# Reshaping a nanobody against a bacterial acetyltransferase

Target, a bacterial acetyltransferase: MVISIRRSRHEEGEELVAIWCRSVDATHDFLSAEYRAELEELVRSFLPEAPLWVAVNERDRPVGFMLLSGQHMDALFIDPDVRGCGVGRMLVKHALSMAPELTTNVNEQNEQAVGFYKKVGFKVTGRSEVDDLGKPYPLLNLAYVGDNADICTRRNSS

Starting nanobody, numbered sequentially rather than by an antibody scheme: AVQLQASGGGFVQPGGSLRLSCAASGFTFKTYLMGWFRQAPGKEREFVSAISPKGRYTYYADSVKGRFTISRDNSKNTVYLQMNSLRAEDTATYYCAARIVLGPGNSRVKYWGQGTQVTVSS

A model of the two together, with the target as the first chain:
């Protein structure tokens, strides 16, 4: 699969919300059904208007996205159908090219994402017992440390 | 330019009420989770309340539940905080905030207002 990265288009809003839904449903089974529904409504209101970076396949169809604000990655979501294809690494590499002191947050209970971030070069810098909406879902704060040069130089390694 | 203009603060006796307003411009107000934070002198800024883009969901810090009510009017790009049964510990600068929410653990303030002072004193 050949993946390229571009800005989102306004008309892709519903397709990007669908990726968010599939990704969260595959990785966030710890959420109550009520909170999951609340989050979808919040995301559906914002995501179509958000200035996202989108990973697209050869048919120019979105398979993942991230939002970068300064040095902070506000979101990273990958269609579960392309998990293991390196899309997450590519989006993080793209973010690092613009924000070398990259930070993000992740639910502690999302073990797959915690493992992903540690593997690509993030370290835990903090923890909150509640999430940003005050719900009992602990968060880890993460910062890219740069000790894993594979992200920044993997394709250009010689 | 983004502006969040908070107003309605003032001096009030314990048990009194105030209504804060925050008028927004320069961004698409109706897509944001809007909220209020507060900061007392010498203390960290703390979450007070938030309301979802359509107003369906409201969130409150435990310290204000049952006393404060958040609401919004998307036609006026304005969020409100009705503060009842005020206490001395509610004394703080209150800041309006526009928050993005992209998932669990993916919520942060994108725009801050200048704040309005609330003083609760005998």
């Amino acid at each position: 699969m050949v993946i390229s990265i571009r800005r989102s288009r306004h008309e892709e809003g519903e397709e990007l919300v669908a990726i968010w839904c599939r990704s969260v449903d595959a990785t966030h089974d710890f959420l109550s059904a009520e909170y999951r529904a609340e989050l979808e409504e919040l995301v559906r209101s914002f995501l179509p208007e958000a200035p996202l970076w989108v990973a697209v396949n050869e048919r120019d169809r979105p398979v993942g996205f991230m939002l970068l604000s300064g040095q902070h990655m506000d979101a990273l979501f990958i269609d579960p159908d392309v998990r293991g294809c390196g899309v997450g690494r590519m989006l993080v590499k793209h973010a690092l090219s613009m924000a070398p002191e990259l930070t993000t947050n992740v639910n502690e209970q999302n073990e797959q994402a915690v493992g992903f971030y540690k593997k690509v070069g993030f370290k835990v810098t903090g923890r909150s017992e509640v999430d940003d909406l005050g719900k009992p879902y602990p968060l880890l704060n993460l910062a890219y440390v740069g000790d894993n040069a594979d992200i920044c130089t993997r394709r250009n390694s010689s | 330019a983004v502006q969040l203009q908070a107003s309605g603060g003032g001096f009030v006796q314990p048990g009194g009420s105030l209504r804060l307003s925050c008028a927004a411009s320069g961004f698409t107000f109706k897509t944001y989770l809007m909220g209020w934070f507060r900061q007392a002198p010498g203390k960290e800024r703390e979450f007070v309340s938030a309301i979802s883009p359509k107003g369906r969901y409201t969130y409150y810090a435990d310290s204000v539940k049952g006393r404060f009510t958040i609401s919004r009017d998307n036609s006026k790009n304005t969020v409100y905080l009705q503060m009842n049964s005020l206490r001395a510990e509610d004394t703080a600068t209150y800041y309006c905030a526009a928050r993005i929410v992209l998932g669990p653990g993916n919520s942060r303030v994108k725009y801050w207002g200048q704040g309005t002072q609330v003083t609760v004193s005998s």

All structures and effects described here come from computation, not from experiment.

## Single positions across the three CDRs

The first mutant carries G105E in CDR3, where the binder's Gly105 only grazes target Asn105, Asn107, Asp131, Asp132 and Leu139. Predicted binding is essentially unchanged, so the starting design remains the baseline. The glutamate hydrogen-bonds to target His28 and lies against Asn105, Val106, Asn107 and Leu139. The cost of partly burying a charge may cancel these gains.

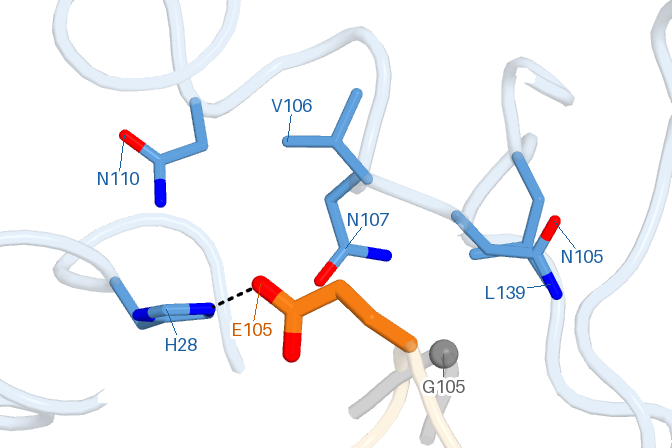
G105E near target His28, Asn105 and Asn107, with the old side chain gray, the new one orange and target residues blue. The close-ups each come from a single predicted structure, whose polar contacts are dashed; only those that persist from model to model count as bonds in the text.

Y32W enlarges a CDR1 aromatic residue that rests on target Phe46. In silico, the mutant performs on a par with the baseline and is not kept. Tryptophan meets the same phenylalanine, so the larger ring apparently adds little.

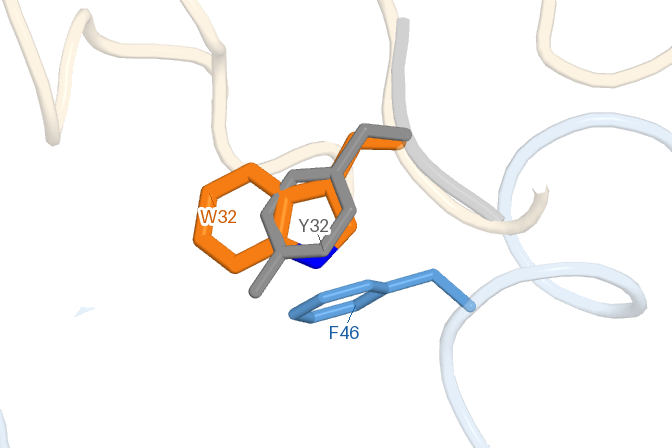
Y32W beside target Phe46.

Next door, L33V shortens a binder side chain that touches target Leu42. The modelled complex is about as stable as before, and leucine stays. Valine still reaches Leu42, suggesting that either aliphatic residue can cover this spot.

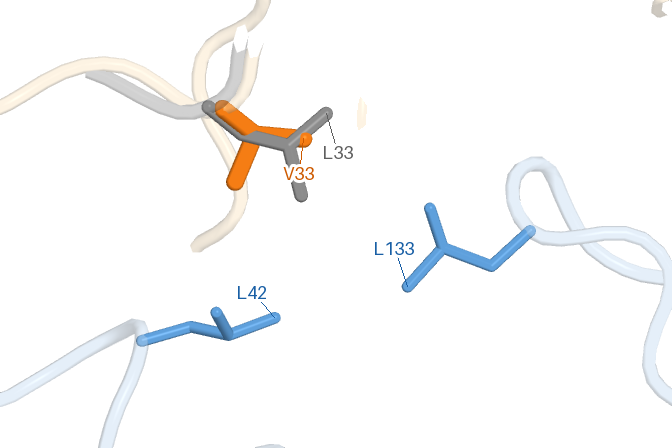
L33V with target Leu42 and Leu133.

R99E reverses the charge of a CDR3 arginine that hydrogen-bonds to the backbone of target Asp132. It is predicted to leave binding much the same and is not adopted. Glutamate finds no lasting partner, which implies that the original bond contributes little overall.

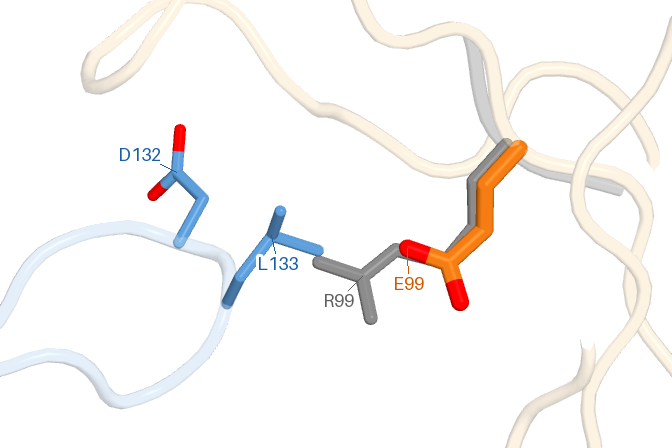
R99E near target Asp132 and Leu133.

In CDR2, Y57F removes the hydroxyl from a ring lying against target Glu38 and Glu41. No real change in binding is predicted, and the baseline stands. Phenylalanine keeps both contacts, so the hydroxyl appears dispensable.

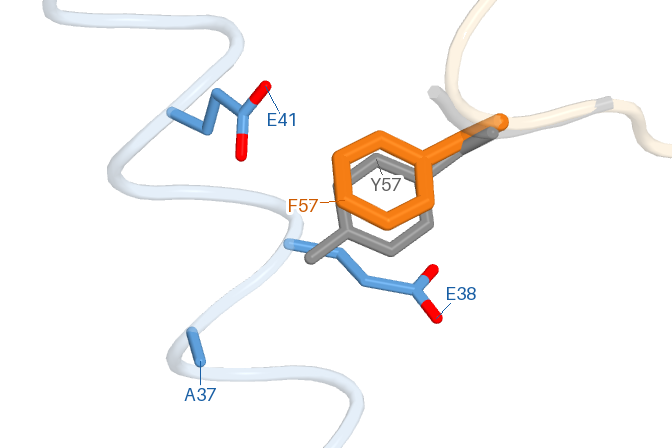
Y57F against target Glu38 and Glu41.

## CDR2, the Glu38 helix and surrounding contacts

S52R and K54F alter two CDR2 residues at the edge of contact: Ser52 brushes target Leu42, and Lys54 skims Glu41 and Ser45. The pair is predicted to impair binding severely and is dropped. Arg52 forms a salt bridge with target Glu41 and a hydrogen bond to the Glu38 backbone, while Phe54 finds no partner. Binder Thr31, Tyr32 and Pro53 lose contacts with target Ser45 or Phe46, perhaps because added bulk shifts the loops along the helix.

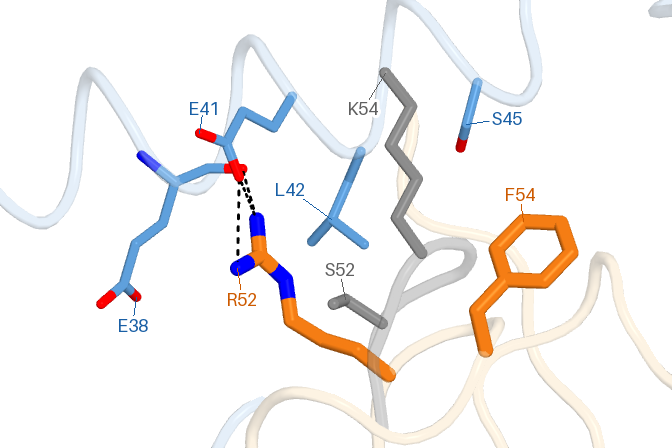
S52R and K54F with target Glu38, Glu41, Leu42 and Ser45.

Y57V removes the binder ring facing target Glu38 and Glu41, while P104N replaces a CDR3 proline nestled among target His28, Leu31 and Leu39. This mutant underperforms badly in silico and is discarded. Val57 retains only Glu38, and Asn104 makes just glancing contacts. A polar amide probably suits the leucine-lined site poorly, although either substitution could be responsible.

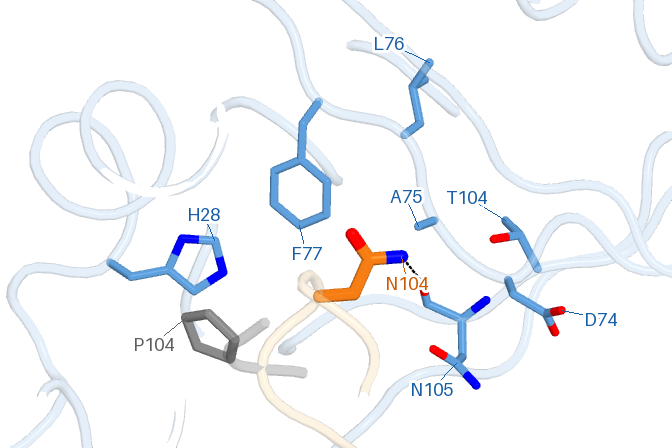
P104N near target His28, Phe77 and Asn105, with the old binder laid onto the new pose.

R56A and R99N replace two binder arginines, one salt-bridged to target Glu41 and the other bonded to the Asp132 backbone. Together they are predicted to destabilize the complex, so neither is kept. Ala56 scarcely reaches Glu41, and Asn99 has no consistent contact. Since R99E is tolerated, the lost salt bridge is the likelier cause.

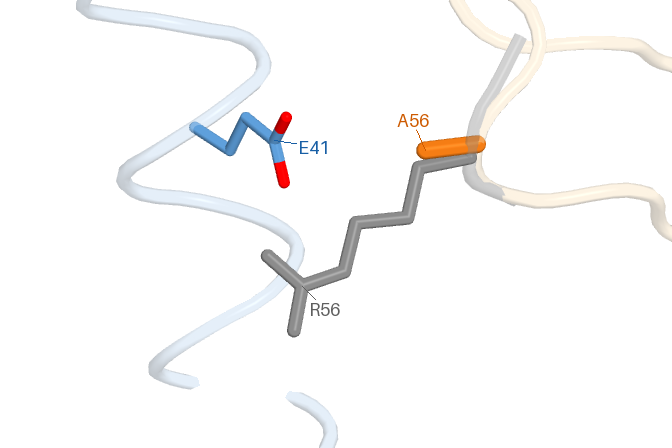
R56A opposite target Glu41.

T31I, R56T and N106Q span all three CDRs. Binder Thr31 touches target Ser45 and Phe46, Arg56 pairs with Glu41, and Asn106 bonds to the Asp74 backbone. Computed binding holds level, leaving the baseline in place. Ile31 meets target Phe46 and Glu49, and Gln106 trades its hydrogen bond for packing against Asp74, Ala75 and Phe77. Thr56 hydrogen-bonds to Glu41, which alanine cannot do, and this may make up for the salt bridge.

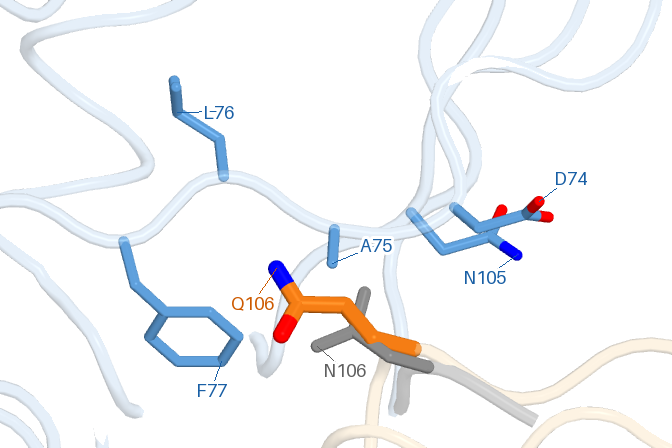
N106Q with target Asp74, Ala75 and Phe77.

S52D puts a carboxylate on the CDR2 position that brushes target Leu42. It is predicted to boost binding greatly, and the mutant becomes the baseline. Asp52 itself still hardly meets the target. Elsewhere, framework Phe47 gains contacts with target Leu133 and Gly134, and binder Arg108 settles against Ser69, while binder Thr31, Tyr32 and Pro53 each lose a contact. The nanobody may sit a little differently, but the local contacts do not explain the gain.

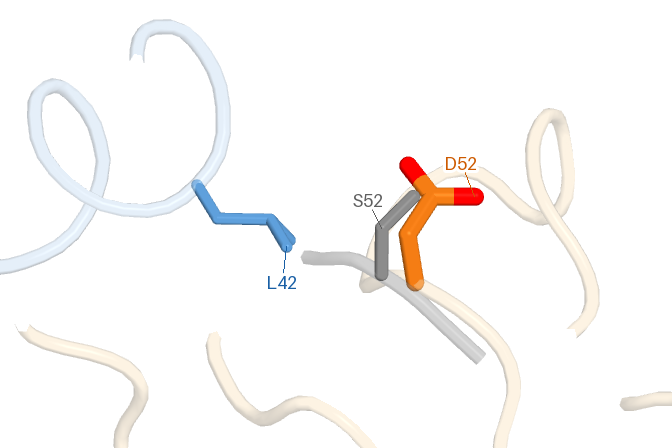
S52D near target Leu42.

D52Y replaces that lightly engaged aspartate, and R108N replaces a CDR3 arginine that touches target Ser69 and forms a salt bridge with Asp74. The combination is predicted to destabilize the complex strongly and is set aside. Tyr52 bonds to the backbone of target Glu38 and Leu39, while Asn108 touches Asp74 without pairing charges. Losing Asp52, the salt bridge or both probably outweighs the new bonds.

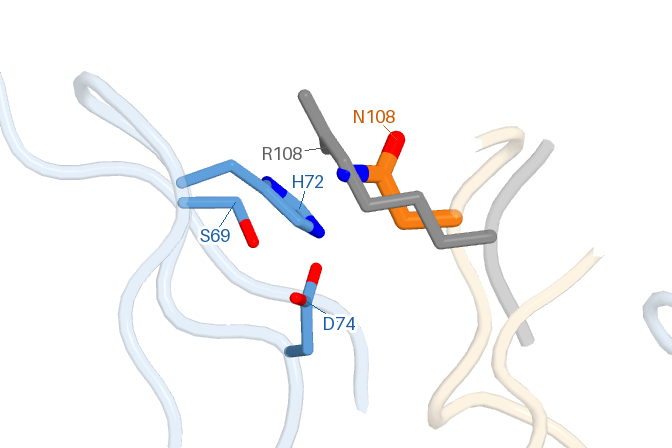
R108N with target Ser69, His72 and Asp74.

## CDR3 and its flanking loops

The next mutant combines T31I, R99M and N106T. In this baseline, binder Thr31 has no regular partner, Arg99 bonds to the target's Asp132 backbone, and Asn106 sits loosely near Asp74 and Phe77. Binding is predicted to diminish sharply, and none of the three is retained. Ile31 reaches target Glu49, Met99 touches Asp132, and Thr106 meets Ala75 and Phe77. However, the backbone of binder Ser107 loses its hydrogen bond to Asp132, so the extra packing may come at the expense of loop placement.

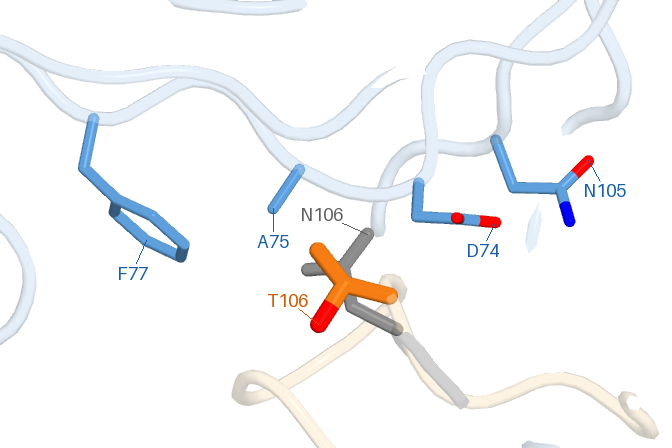
N106T among target Asp74, Ala75, Phe77 and Asn105.

T31R changes the same unengaged CDR1 threonine. It comes with L102F, at a CDR3 leucine that contacts target Phe46, Leu67, Asp74 and Ala75 and bonds through its backbone to Trp20. The mutant outperforms the baseline in silico, and both substitutions are carried forward. Arg31 forms a salt bridge with target Glu49, while Phe102 keeps the Trp20 bond and the Leu67 and Asp74 contacts. The new charge pair or the larger hydrophobic group could each help, but their effects are not separated.

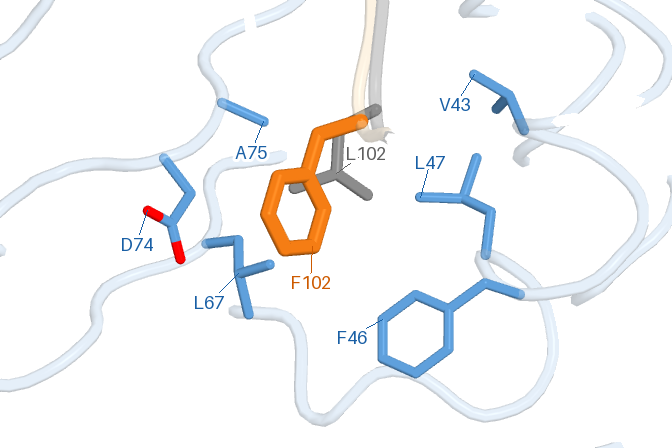
L102F with target Phe46, Leu67, Asp74 and Ala75.

P104Y replaces the binder proline that now lies against target Trp20, Val24, His28, Leu31 and Leu39. The substitution is predicted to impair binding greatly, so proline stays. Tyrosine keeps His28 but otherwise turns to target Phe77 and Asn107. Like asparagine earlier, it gives up both leucines, suggesting that this site favors proline's compact, nonpolar ring and constrained backbone.

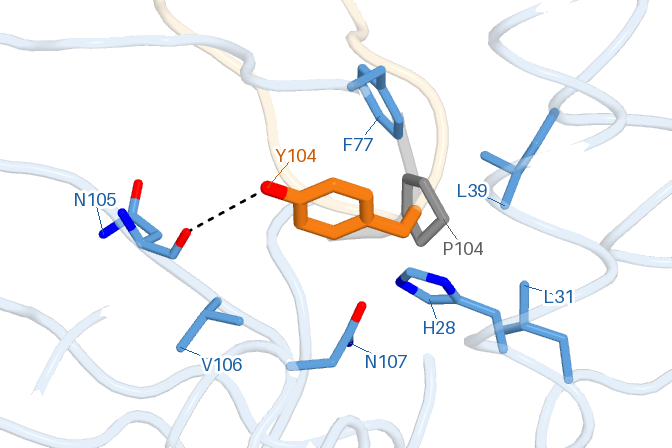
P104Y among target His28, Leu31, Leu39, Phe77 and Asn107.

F102L restores leucine where the binder meets target Leu67 and Asp74, and G103T adds a side chain to a glycine lightly touching Trp20, Leu39, Val43 and Phe77. In silico this pair underperforms, and the baseline is retained. Leu102 makes several hydrophobic contacts and Thr103 bonds to the target's Asp74 backbone, but binder Ser107 loses a hydrogen bond to Asp132. A branched residue may strain the loop, or the phenyl ring may be missed.

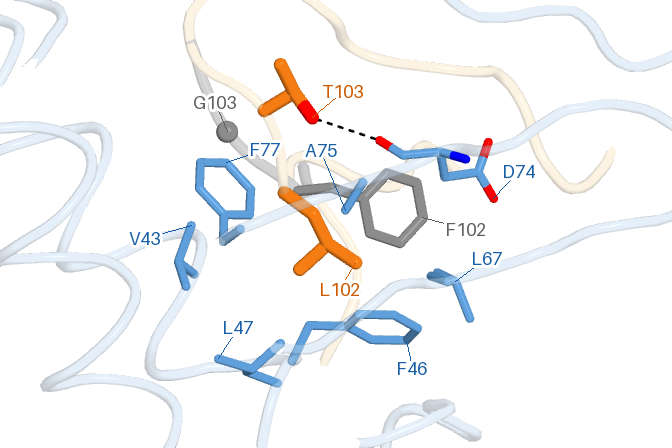
F102L and G103T with target Phe46, Leu67, Asp74 and Phe77.

P53N, R99I and G105E come together. Binder Pro53 grazes target Leu42, Arg99 bonds to the Asp132 backbone, and Gly105 lies loosely near Asn107 and Leu139. The trio is predicted to stabilize the complex and joins the baseline. Asn53 and Ile99 make no persistent contacts. Glu105 bonds to target His28 and lies along Asn105, Val106 and Asn107, while binder Asn106 gains hydrogen bonds to target His72 and Asn105. This polar network may explain the gain, yet G105E alone is neutral in the starting design, so it cannot take sole credit.

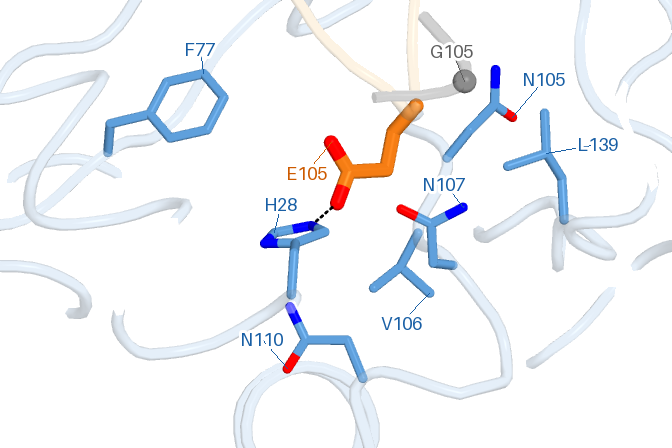
G105E with target His28, Asn105, Val106 and Asn107.

R56E, Y59T and P104A alter three engaged binder residues. Arg56 pairs with target Glu41; Tyr59 bonds to Glu38 and touches Tyr35, Leu133 and Lys135; Pro104 rests on His28, Leu31 and Leu39. The set is predicted to diminish binding steeply and is rejected. Glu56 disengages, plausibly repelled by Glu41, Thr59 keeps only the Glu38 bond, and Ala104 makes only faint contacts. Binder Arg31 also loses its salt bridge, and Asn106 its two hydrogen bonds. Several of these losses probably add up.

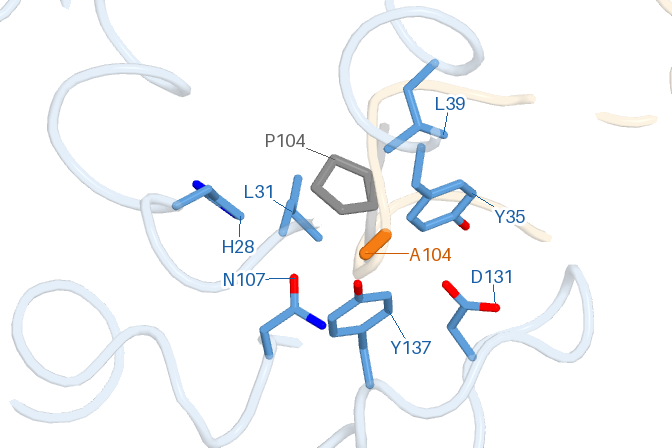
P104A near target His28, Leu31, Tyr35 and Leu39.

## The interface as a whole

The best design carries T31R, S52D, P53N, R99I, L102F and G105E. Its interface is modelled with confidence, and it far outperforms the starting nanobody in silico.

Final sequence: AVQLQASGGGFVQPGGSLRLSCAASGFTFKRYLMGWFRQAPGKEREFVSAIDNKGRYTYYADSVKGRFTISRDNSKNTVYLQMNSLRAEDTATYYCAAIIVFGPENSRVKYWGQGTQVTVSS

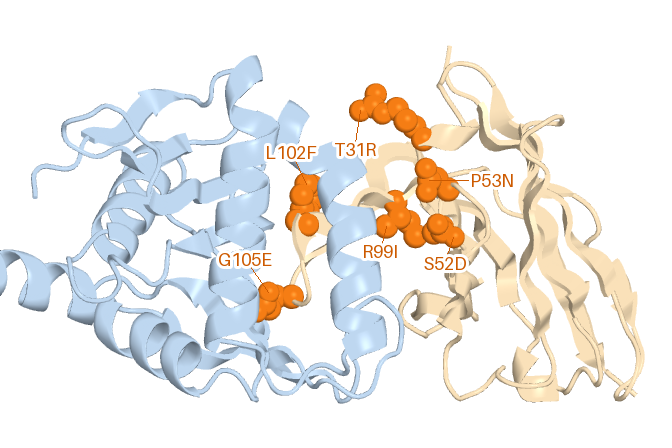
The final complex, with the target pale blue, the binder pale orange and side chains that differ from the start as orange spheres.

The predictions favor a CDR3 with a hydrophobic center: Ile100 on target Phe46, Val101 on Leu42, Phe102 on Leu67 with its backbone bonded to Trp20, then Gly103, and Pro104 against Leu31 and Leu39. Polar binder residues follow, with Glu105 engaging target His28, Asn106 engaging His72, Ser107 engaging Asp132 and Arg108 pairing with Asp74. Position 99 appears to need no direct contact.

Outside CDR3, binder Asp52 gives the clearest predicted gain, though its mechanism is uncertain. The target's acidic helix appears to favor arginine at binder position 31 and a cation or hydrogen-bond donor at 56. Aromatic residues at binder positions 32, 47, 57 and 59 supply packing, and conservative swaps at 32, 33 and 57 change little.

The models argue against replacing Pro104 and, less directly, against bulk at binder positions 52 or 103 and against leaving target Glu41 or Asp74 without a polar partner. Extra contacts alone are a poor guide, since several mutants gain them while predicted binding falls.